# An antibody Fv against an FmdB family regulatory protein

The surface we set out from was a short strand bearing a phenylalanine and an arginine, together with a nearby cysteine-containing loop. It belonged to a regulatory protein of the FmdB family from Pseudomonadota, and the binder covering it was an antibody Fv.

Target sequence, possibly a single domain: MTQFLHNFVCFDCQISFKRPATSNSATGSAHLPESELAHNCPNCGHKMAFMGRNFATPSKADNSAWLAAKCLWEAGFRYSGSGYHSDPRLPRTKQEAAAFVEQNPKHAQRIGQPSNWSKYA

Starting design: VH: EVQLQQSGAELVRPGALVKLSCKASGFSISKKRTHWVKQRPEQGLELIGWIVPKYDKTIYDPKFQDKASITADTSSNTAYLQLSSLTSEDTAVYYCARAGPDSLAYWGQGTTLTVSS VL: DIKMTQSPSSMSASLGESVTITCKASRDIYNLLSWYQQKPWKSPKTLIYYADNLADGVPSRFSGSGSGQDYSLTISSLESDDTATYYCLQVDSDLVTFGSGTKLELK

The two are predicted to dock like this:
Amino acid sequence: MTQFLHNFVCFDCQISFKRPATSNSATGSAHLPESELAHNCPNCGHKMAFMGRNFATPSKADNSAWLAAKCLWEAGFRYSGSGYHSDPRLPRTKQEAAAFVEQNPKHAQRIGQPSNWSKYA
Amino acid sequence: EVQLQQSGAELVRPGALVKLSCKASGFSISKKRTHWVKQRPEQGLELIGWIVPKYDKTIYDPKFQDKASITADTSSNTAYLQLSSLTSEDTAVYYCARAGPDSLAYWGQGTTLTVSS
Amino acid sequence: DIKMTQSPSSMSASLGESVTITCKASRDIYNLLSWYQQKPWKSPKTLIYYADNLADGVPSRFSGSGSGQDYSLTISSLESDDTATYYCLQVDSDLVTFGSGTKLELK
């Protein structure tokens, strides 16, 4: 019996925690595009964004990396799965993120629903 | 430097109302939970509730829903705890805190409230 | 609502000994647990966060462990300055819950 924990982030607080994404641990998956479970930020109470298992949390002070991650998450990118692909690696700076989203509409990691963080409840 | 500075000690009569304050510096209370915690003499810590002004969100432990009112003024970066219908059971030290699972958890120095006839 | 069962409620120990304080949650809290030290007439001070991360400025003789529902704080090589009350806190739910506390006195 193995349960995968996934990274959930609060873009306002720039923090990440690993929590379950499914209620049934026997059927947990590393490849989820979205979470079945909601988790709230312990710091501010905002609903946390599901990033996926492979998300590498930026340092709290790295605002550019956090803004990039937010931009990508809003466009439907998820850090899920262990599949091999030839698509470009996801950018880690704000300056690169918007163009990357526009240039990569069919990216292999673009598996989630587009969202708007300010309205995400 | 992140700090929480609480208002001074209060001596009040039963049935009165008191409003305690917690002024933050080094961060904005608008986007963070500010918790209020009660500790009666020789007793443990109890959550009263918390507030996040940006989301207009206030949570109370059910034991305090009819006792406490938590508010905030973001222009002064100050959270408030109002306690009503005071009894001897309300005699305690009250803390404000920004508790979380990261290294930024901070506690105020506490405010002693004494309810005495 | 998550119940935190902390034990023991009090203990005495000698200088240089090792002691362990436990907290059990009523459900898995995914390491979202902190430990606090409170000395008389002082506000609580964070020792451990996220179950096993030592807070800045805290001596390495403090350590946290556990997962799921079961968490422990271990204090090795006890010093007289460790006389205090210790609390756990879960922050996995919106209604954050403290343990009942453990008073530690040195003999």

Every structure and outcome here came from computation, and no affinity was measured. Numbering runs sequentially along each chain, not by an antibody scheme. Binder residues are marked heavy or light, and all others are the target's.

At the outset, the heavy chain lay mainly against D12 and the loop from C41 to H46, while the light chain covered F17, R19 and P20. Each round was built on, and compared with, the current lead.

## Around the cysteine loop

We began with light D94H, in CDR-L3, where the aspartate only grazed N40. The bottom line was far poorer predicted binding. The model could not place the variant reliably, and so faint an original contact did not explain why.

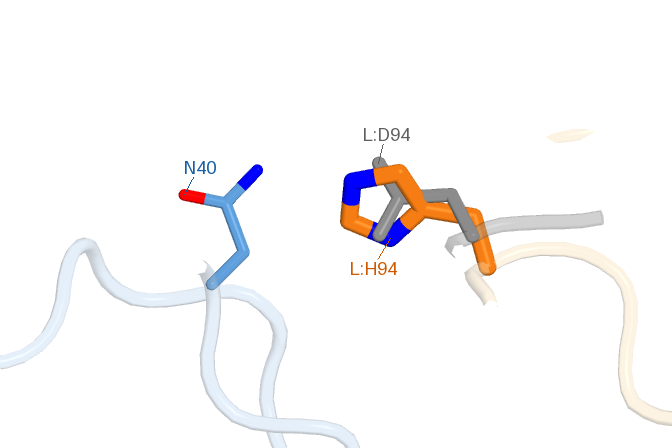
Light D94H beside target N40, with the old side chain in gray, the new one in orange and the target in blue. Dashes in these pictures mark polar contacts in a single prediction; the description keeps to bonds found in a majority of the models.

Next came heavy R33K, in CDR-H1. The arginine hydrogen-bonded to the backbone of C41 and P42, packed along P42, N43 and C44, and shared a backbone-to-backbone hydrogen bond with N43. The variant's computed engagement with the target faded sharply, leaving no trustworthy pose. Lysine kept the charge, so the loop probably needed arginine's flat guanidinium group, which can donate hydrogen bonds in several directions.

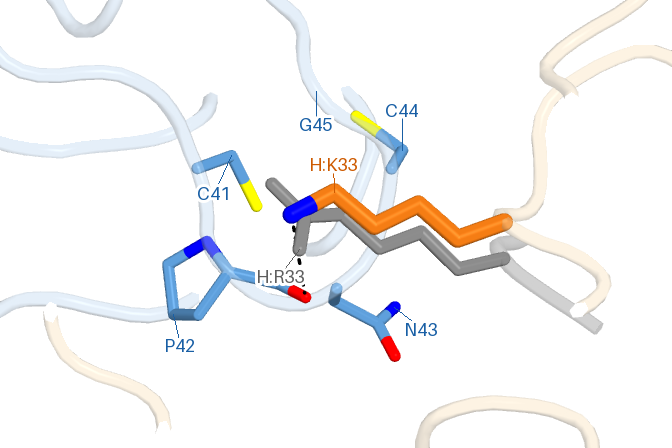
Heavy R33K with target residues C41 through G45.

Heavy P101D replaced a CDR-H3 proline resting on F17 and P42. The predicted effect on affinity was beneficial, and this became the current lead. The aspartate formed a salt bridge with K60, suggesting that pairing with a nearby charge was worth more than the proline's packing.

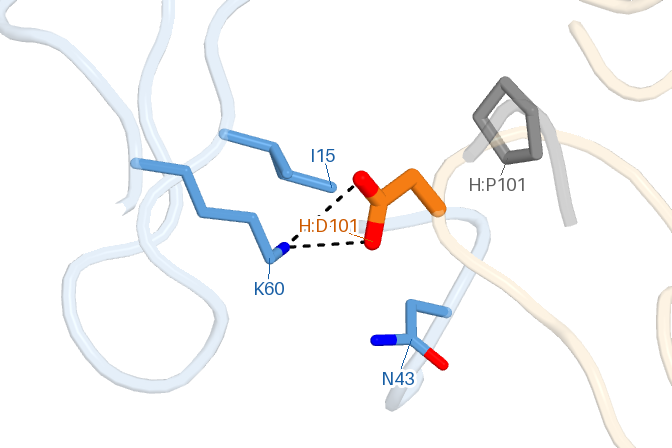
Heavy P101D near target I15, N43 and K60, with the old binder laid onto the new pose.

## The strand and the loop together

Heavy R33Q/light L32A changed both the arginine on the loop and a CDR-L1 leucine lying against F17 and R19. The variant showed greatly reduced binding in the prediction, and its position was uncertain. Both side chains had become shorter, and this round could not divide the blame.

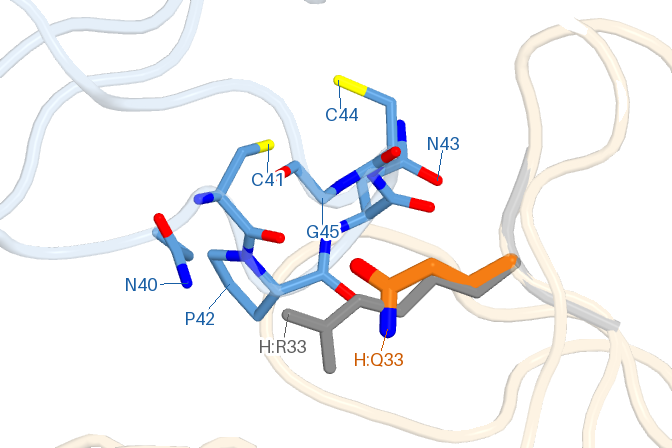
Heavy R33Q with target N40 through G45, the variant laid onto the earlier design's pose.

Light D92Y altered a CDR-L3 aspartate that held R19 through a salt bridge and a backbone hydrogen bond. From what the model said, it likely diminished binding severely. No dependable complex emerged, plausibly because a bulky, neutral ring could not replace the charge partner of R19.

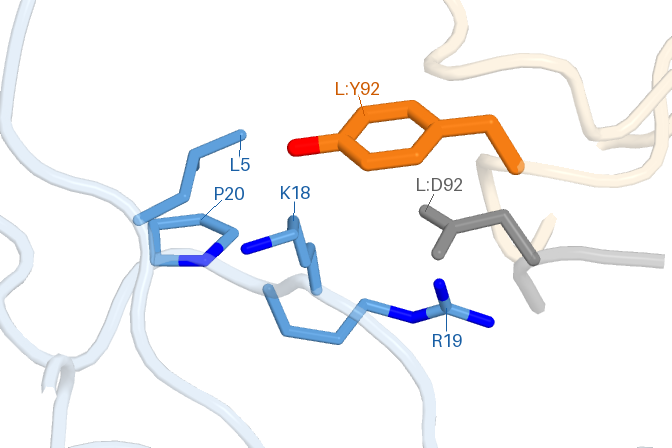
Light D92Y among target L5, K18, R19 and P20.

Heavy K32L changed a CDR-H1 lysine that merely brushed C13, N43 and C44. It came down to much poorer predicted binding, with no settled pose. Those slight contacts offered little explanation.

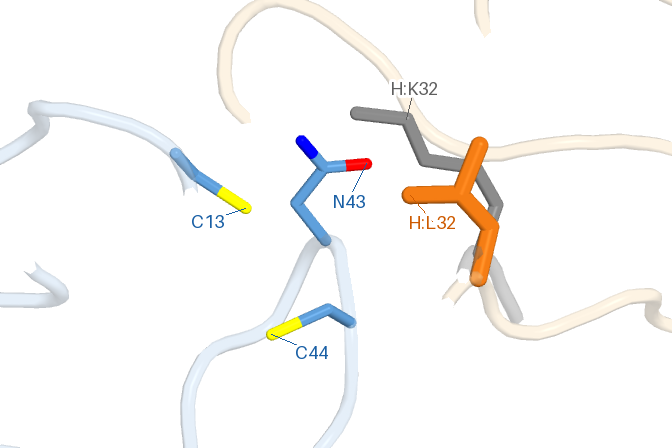
Heavy K32L near target C13, N43 and C44, the variant laid onto the earlier design's pose.

Heavy D101T/light V91H changed the aspartate paired with K60 and a CDR-L3 valine packed on P42. Modelled engagement with the target weakened. The threonine hardly reached K60, the histidine only skimmed R19 and P42, and light D92 lost its backbone hydrogen bond to R19. The missing charge, the larger ring or both could have been responsible.

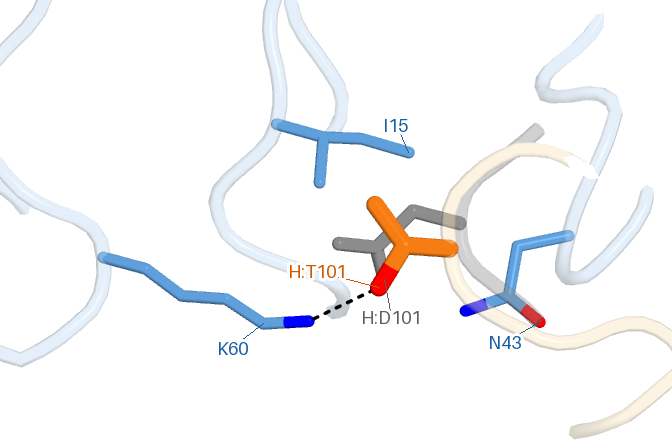
Heavy D101T near target I15, N43 and K60.

## The heavy chain's face on the loop

Heavy Y55Q replaced a CDR-H2 tyrosine that hydrogen-bonded to D12 and packed against C44 and H46. The expected effect on affinity was strongly detrimental, and the model found no convincing arrangement. Glutamine can also donate a hydrogen bond, so the ring's reach and broad face probably mattered.

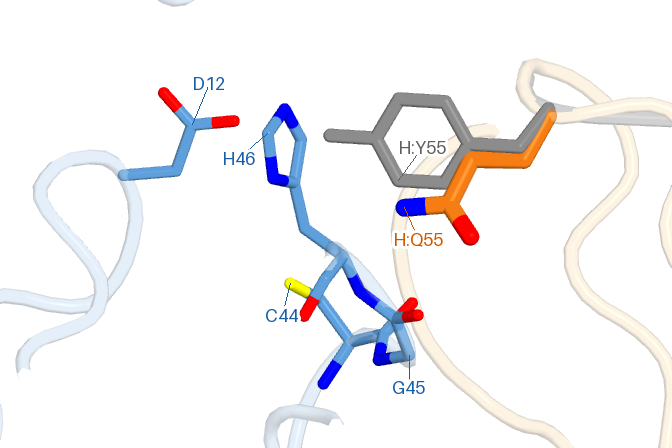
Heavy Y55Q with target D12, C44, G45 and H46, the variant laid onto the earlier design's pose.

Heavy K32Q returned to the lysine at the fringe of C13, N43 and C44. This variant showed far weaker computed binding and could not be placed with confidence. A polar replacement had fared no better than a greasy one, perhaps because the lysine's charge or its influence on CDR-H1 shape counted, though the contacts did not show this.

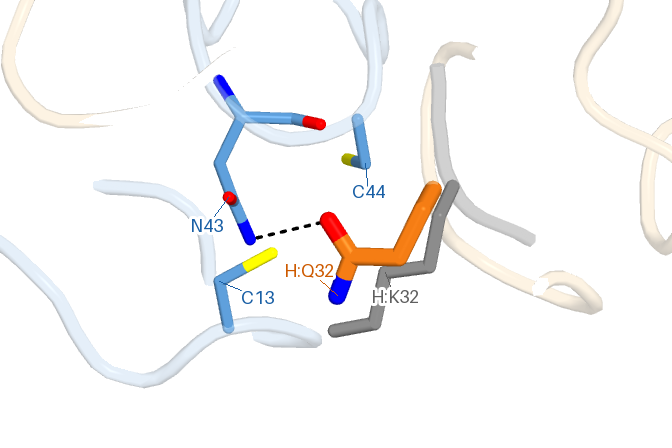
Heavy K32Q beside target C13, N43 and C44.

Heavy R33Q then came alone, replacing the arginine that ran along C41 to C44. According to the model, it likely cut binding drastically, again without a reliable pose. This mutation was thus enough for a large loss without light L32A, presumably because glutamine lacked the length and hydrogen-bond geometry of arginine.

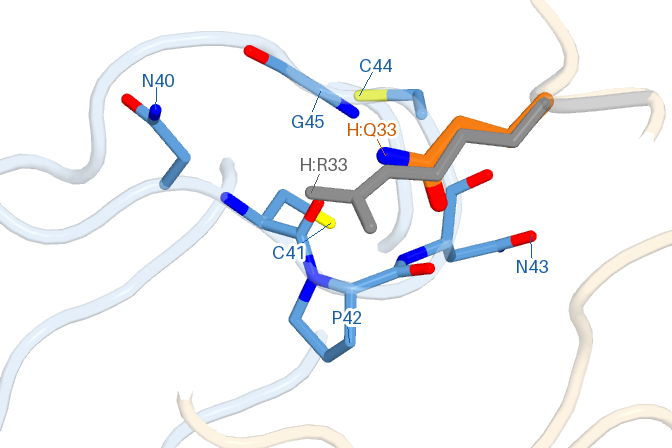
Heavy R33Q against target N40 through G45, the variant laid onto the earlier design's pose.

## The light chain at F17 and P42

Light Y50L changed a CDR-L2 tyrosine packed on F17. The upshot was poorer predicted binding. The leucine made no lasting contact, and light D92 lost its backbone hydrogen bond to R19, although heavy V52 gained packing on C44. The smaller side chain apparently could not stand in for a ring against the phenylalanine.

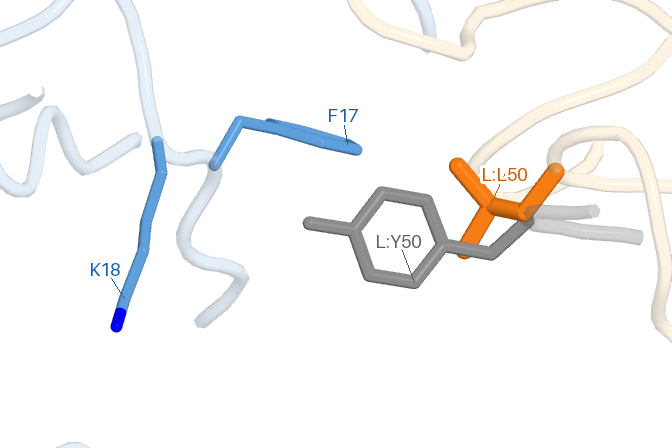
Light Y50L beside target F17 and K18.

Light V91T put a hydroxyl in place of a methyl on the valine touching P42. Predicted engagement stayed about level, and the current lead was kept. The threonine only lightly touched R19 and P42, but its similar size and branching may have made it tolerable.

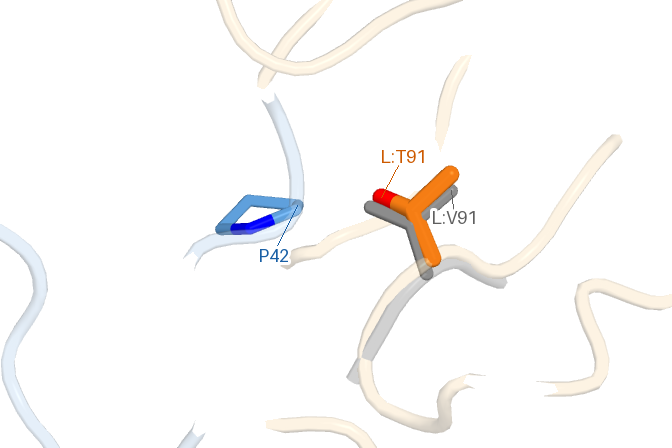
Light V91T beside target P42.

## The heavy chain around N43 and C44

Heavy K32F/R33L made hydrophobic both the lysine skirting C13, N43 and C44 and the arginine bonded to the loop backbone. The computed effect on affinity was severely detrimental, and the pose was unresolved. Leucine's side chain cannot donate hydrogen bonds, but both positions had been sensitive alone, so either mutation might have sufficed.

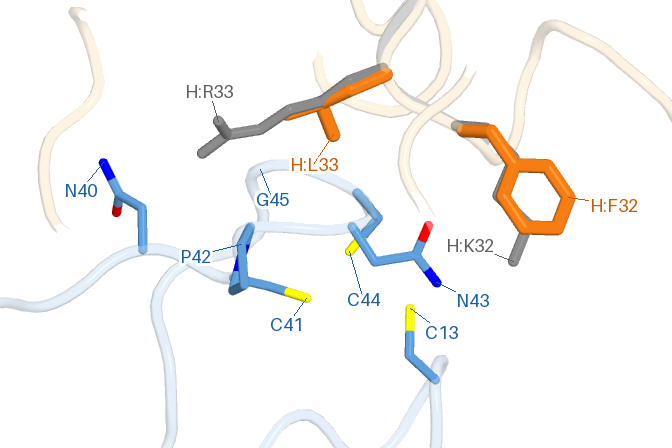
Heavy K32F/R33L with target C13 and N40 through G45, the variant laid onto the earlier design's pose.

Heavy V52T/A99N changed a CDR-H2 valine that by then barely met C44 and a CDR-H3 alanine packed on N43. The variant showed greatly improved predicted binding and became the current lead. The threonine packed on C44 and hydrogen-bonded to its backbone, while the asparagine stayed against N43. Heavy W50 gained packing on G45, though heavy D102 left F17 and light D92 lost its backbone bond to R19. The new hydrogen bond to the loop was a plausible contributor, but neither mutation was tried alone.

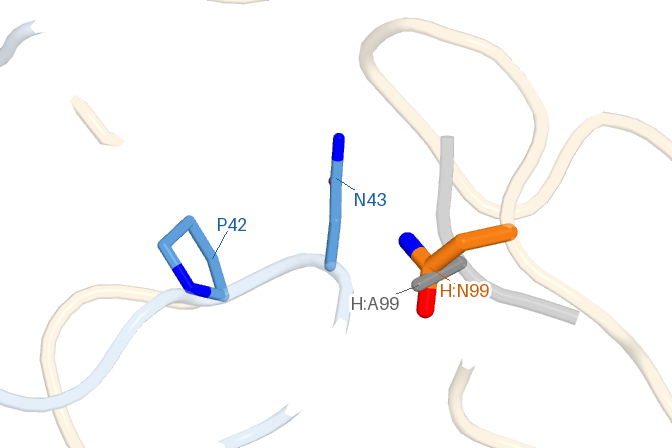
Heavy A99N beside target P42 and N43.

## Across R19 and the loop

Heavy K32L/light D92Y combined two earlier mutations, at the lysine grazing N43 and C44 and the aspartate paired with R19. The model indicated that it likely diminished binding. This time a pose held, with the leucine on N43 and the tyrosine on R19, P20 and H39. Heavy N99 added packing on P42 and a hydrogen bond to N43, and heavy D102 regained F17, but light Y50 and light V91 lost their packing. The new contacts seemingly did not repay that loss and the missing salt bridge. Each mutation alone had cost more on the previous lead, so the newer one may have been more forgiving.

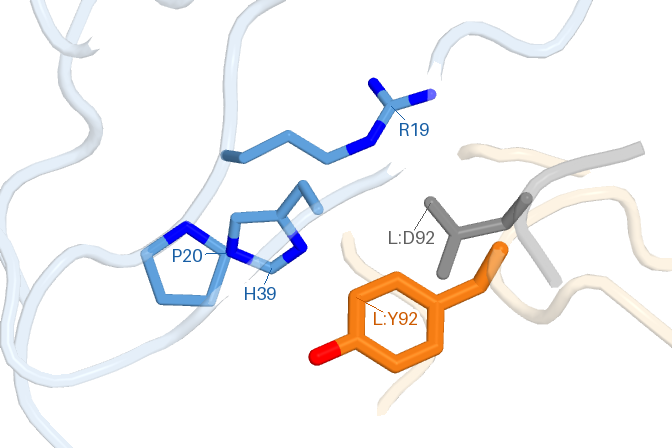
Light D92Y against target R19, P20 and H39.

Heavy R33Q/light L32D again altered the arginine on the loop backbone and the leucine over F17 and R19. The net result was far poorer predicted binding, with no credible placement. Heavy R33Q had previously done as much alone, so little could be learned about the aspartate.

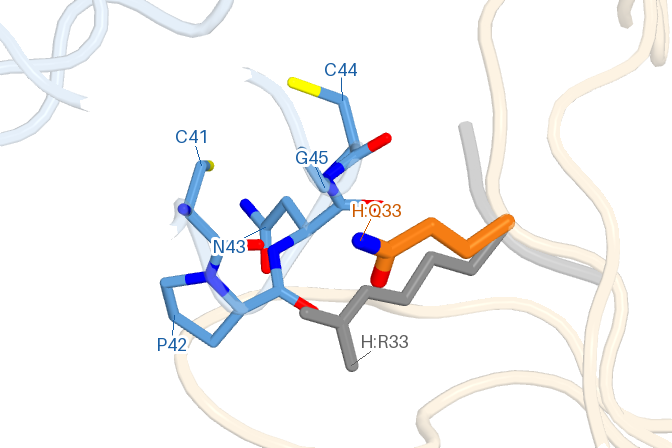
Heavy R33Q with target C41 through G45, the variant laid onto the earlier design's pose.

Light Y30K/L32R changed the CDR-L1 tyrosine covering L5, R19 and P20 and the leucine covering F17 and R19. Modelled engagement fell steeply, and the complex was no longer well defined. Positive charges beside R19 may have repelled it while disrupting nonpolar packing, though their separate effects were unknown.

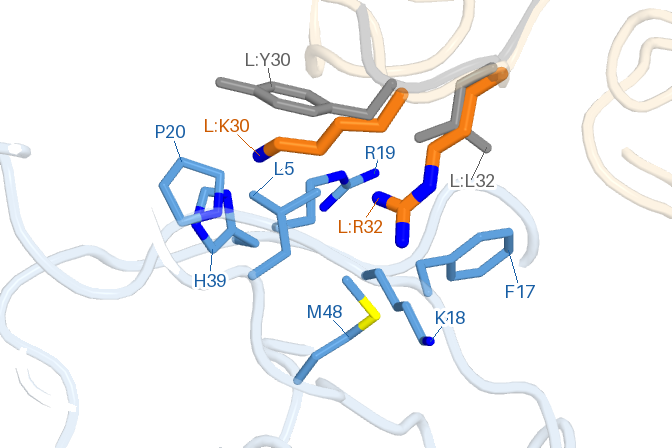
Light Y30K/L32R with target L5, F17 through P20, H39 and M48, the variant laid onto the earlier design's pose.

## What this surface asked of a binder

The best design carried heavy V52T/A99N/P101D and an unchanged light chain. Its predicted binding was far better than at the start, although confidence in the modelled interface was only moderate.

Final design: VH: EVQLQQSGAELVRPGALVKLSCKASGFSISKKRTHWVKQRPEQGLELIGWITPKYDKTIYDPKFQDKASITADTSSNTAYLQLSSLTSEDTAVYYCARNGDDSLAYWGQGTTLTVSS VL: DIKMTQSPSSMSASLGESVTITCKASRDIYNLLSWYQQKPWKSPKTLIYYADNLADGVPSRFSGSGSGQDYSLTISSLESDDTATYYCLQVDSDLVTFGSGTKLELK

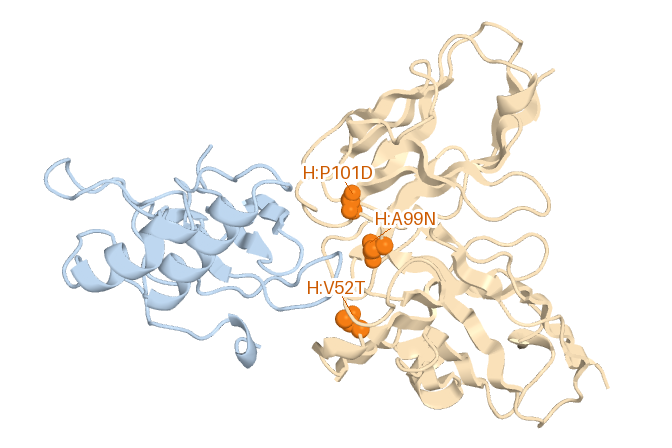
The final complex, with the target in pale blue, the binder in pale orange and the side chains that differ from the start as orange spheres.

On the cysteine loop, the predictions favored hydrogen bonds to the target's backbone supported by close packing. That meant arginine at heavy 33, tyrosine at heavy 55 spanning D12, C44 and H46, and the small polar pair of heavy T52 and heavy N99. Aspartate was preferred to proline at heavy 101, though in the final model it bonded to N43 through a backbone hydrogen bond and no longer paired with K60. Heavy K54 on D12 and heavy W50 and K57 on G45 also made contacts, but were never varied.

Along the strand, the predictions favored an aromatic ring at light 50 for F17 and an acid at light 92 for R19. Light Y30 and L32 supplied packing, and light 91 accepted either valine or threonine beside P42.

The changes to avoid, by these predictions, were replacing heavy R33 even with lysine, giving up the rings at heavy 55 or light 50, and making light 30 and 32 both positive. Heavy K32 and light D94, which ended up hydrogen-bonded to N40, were also best left alone, however faint their contacts had first appeared.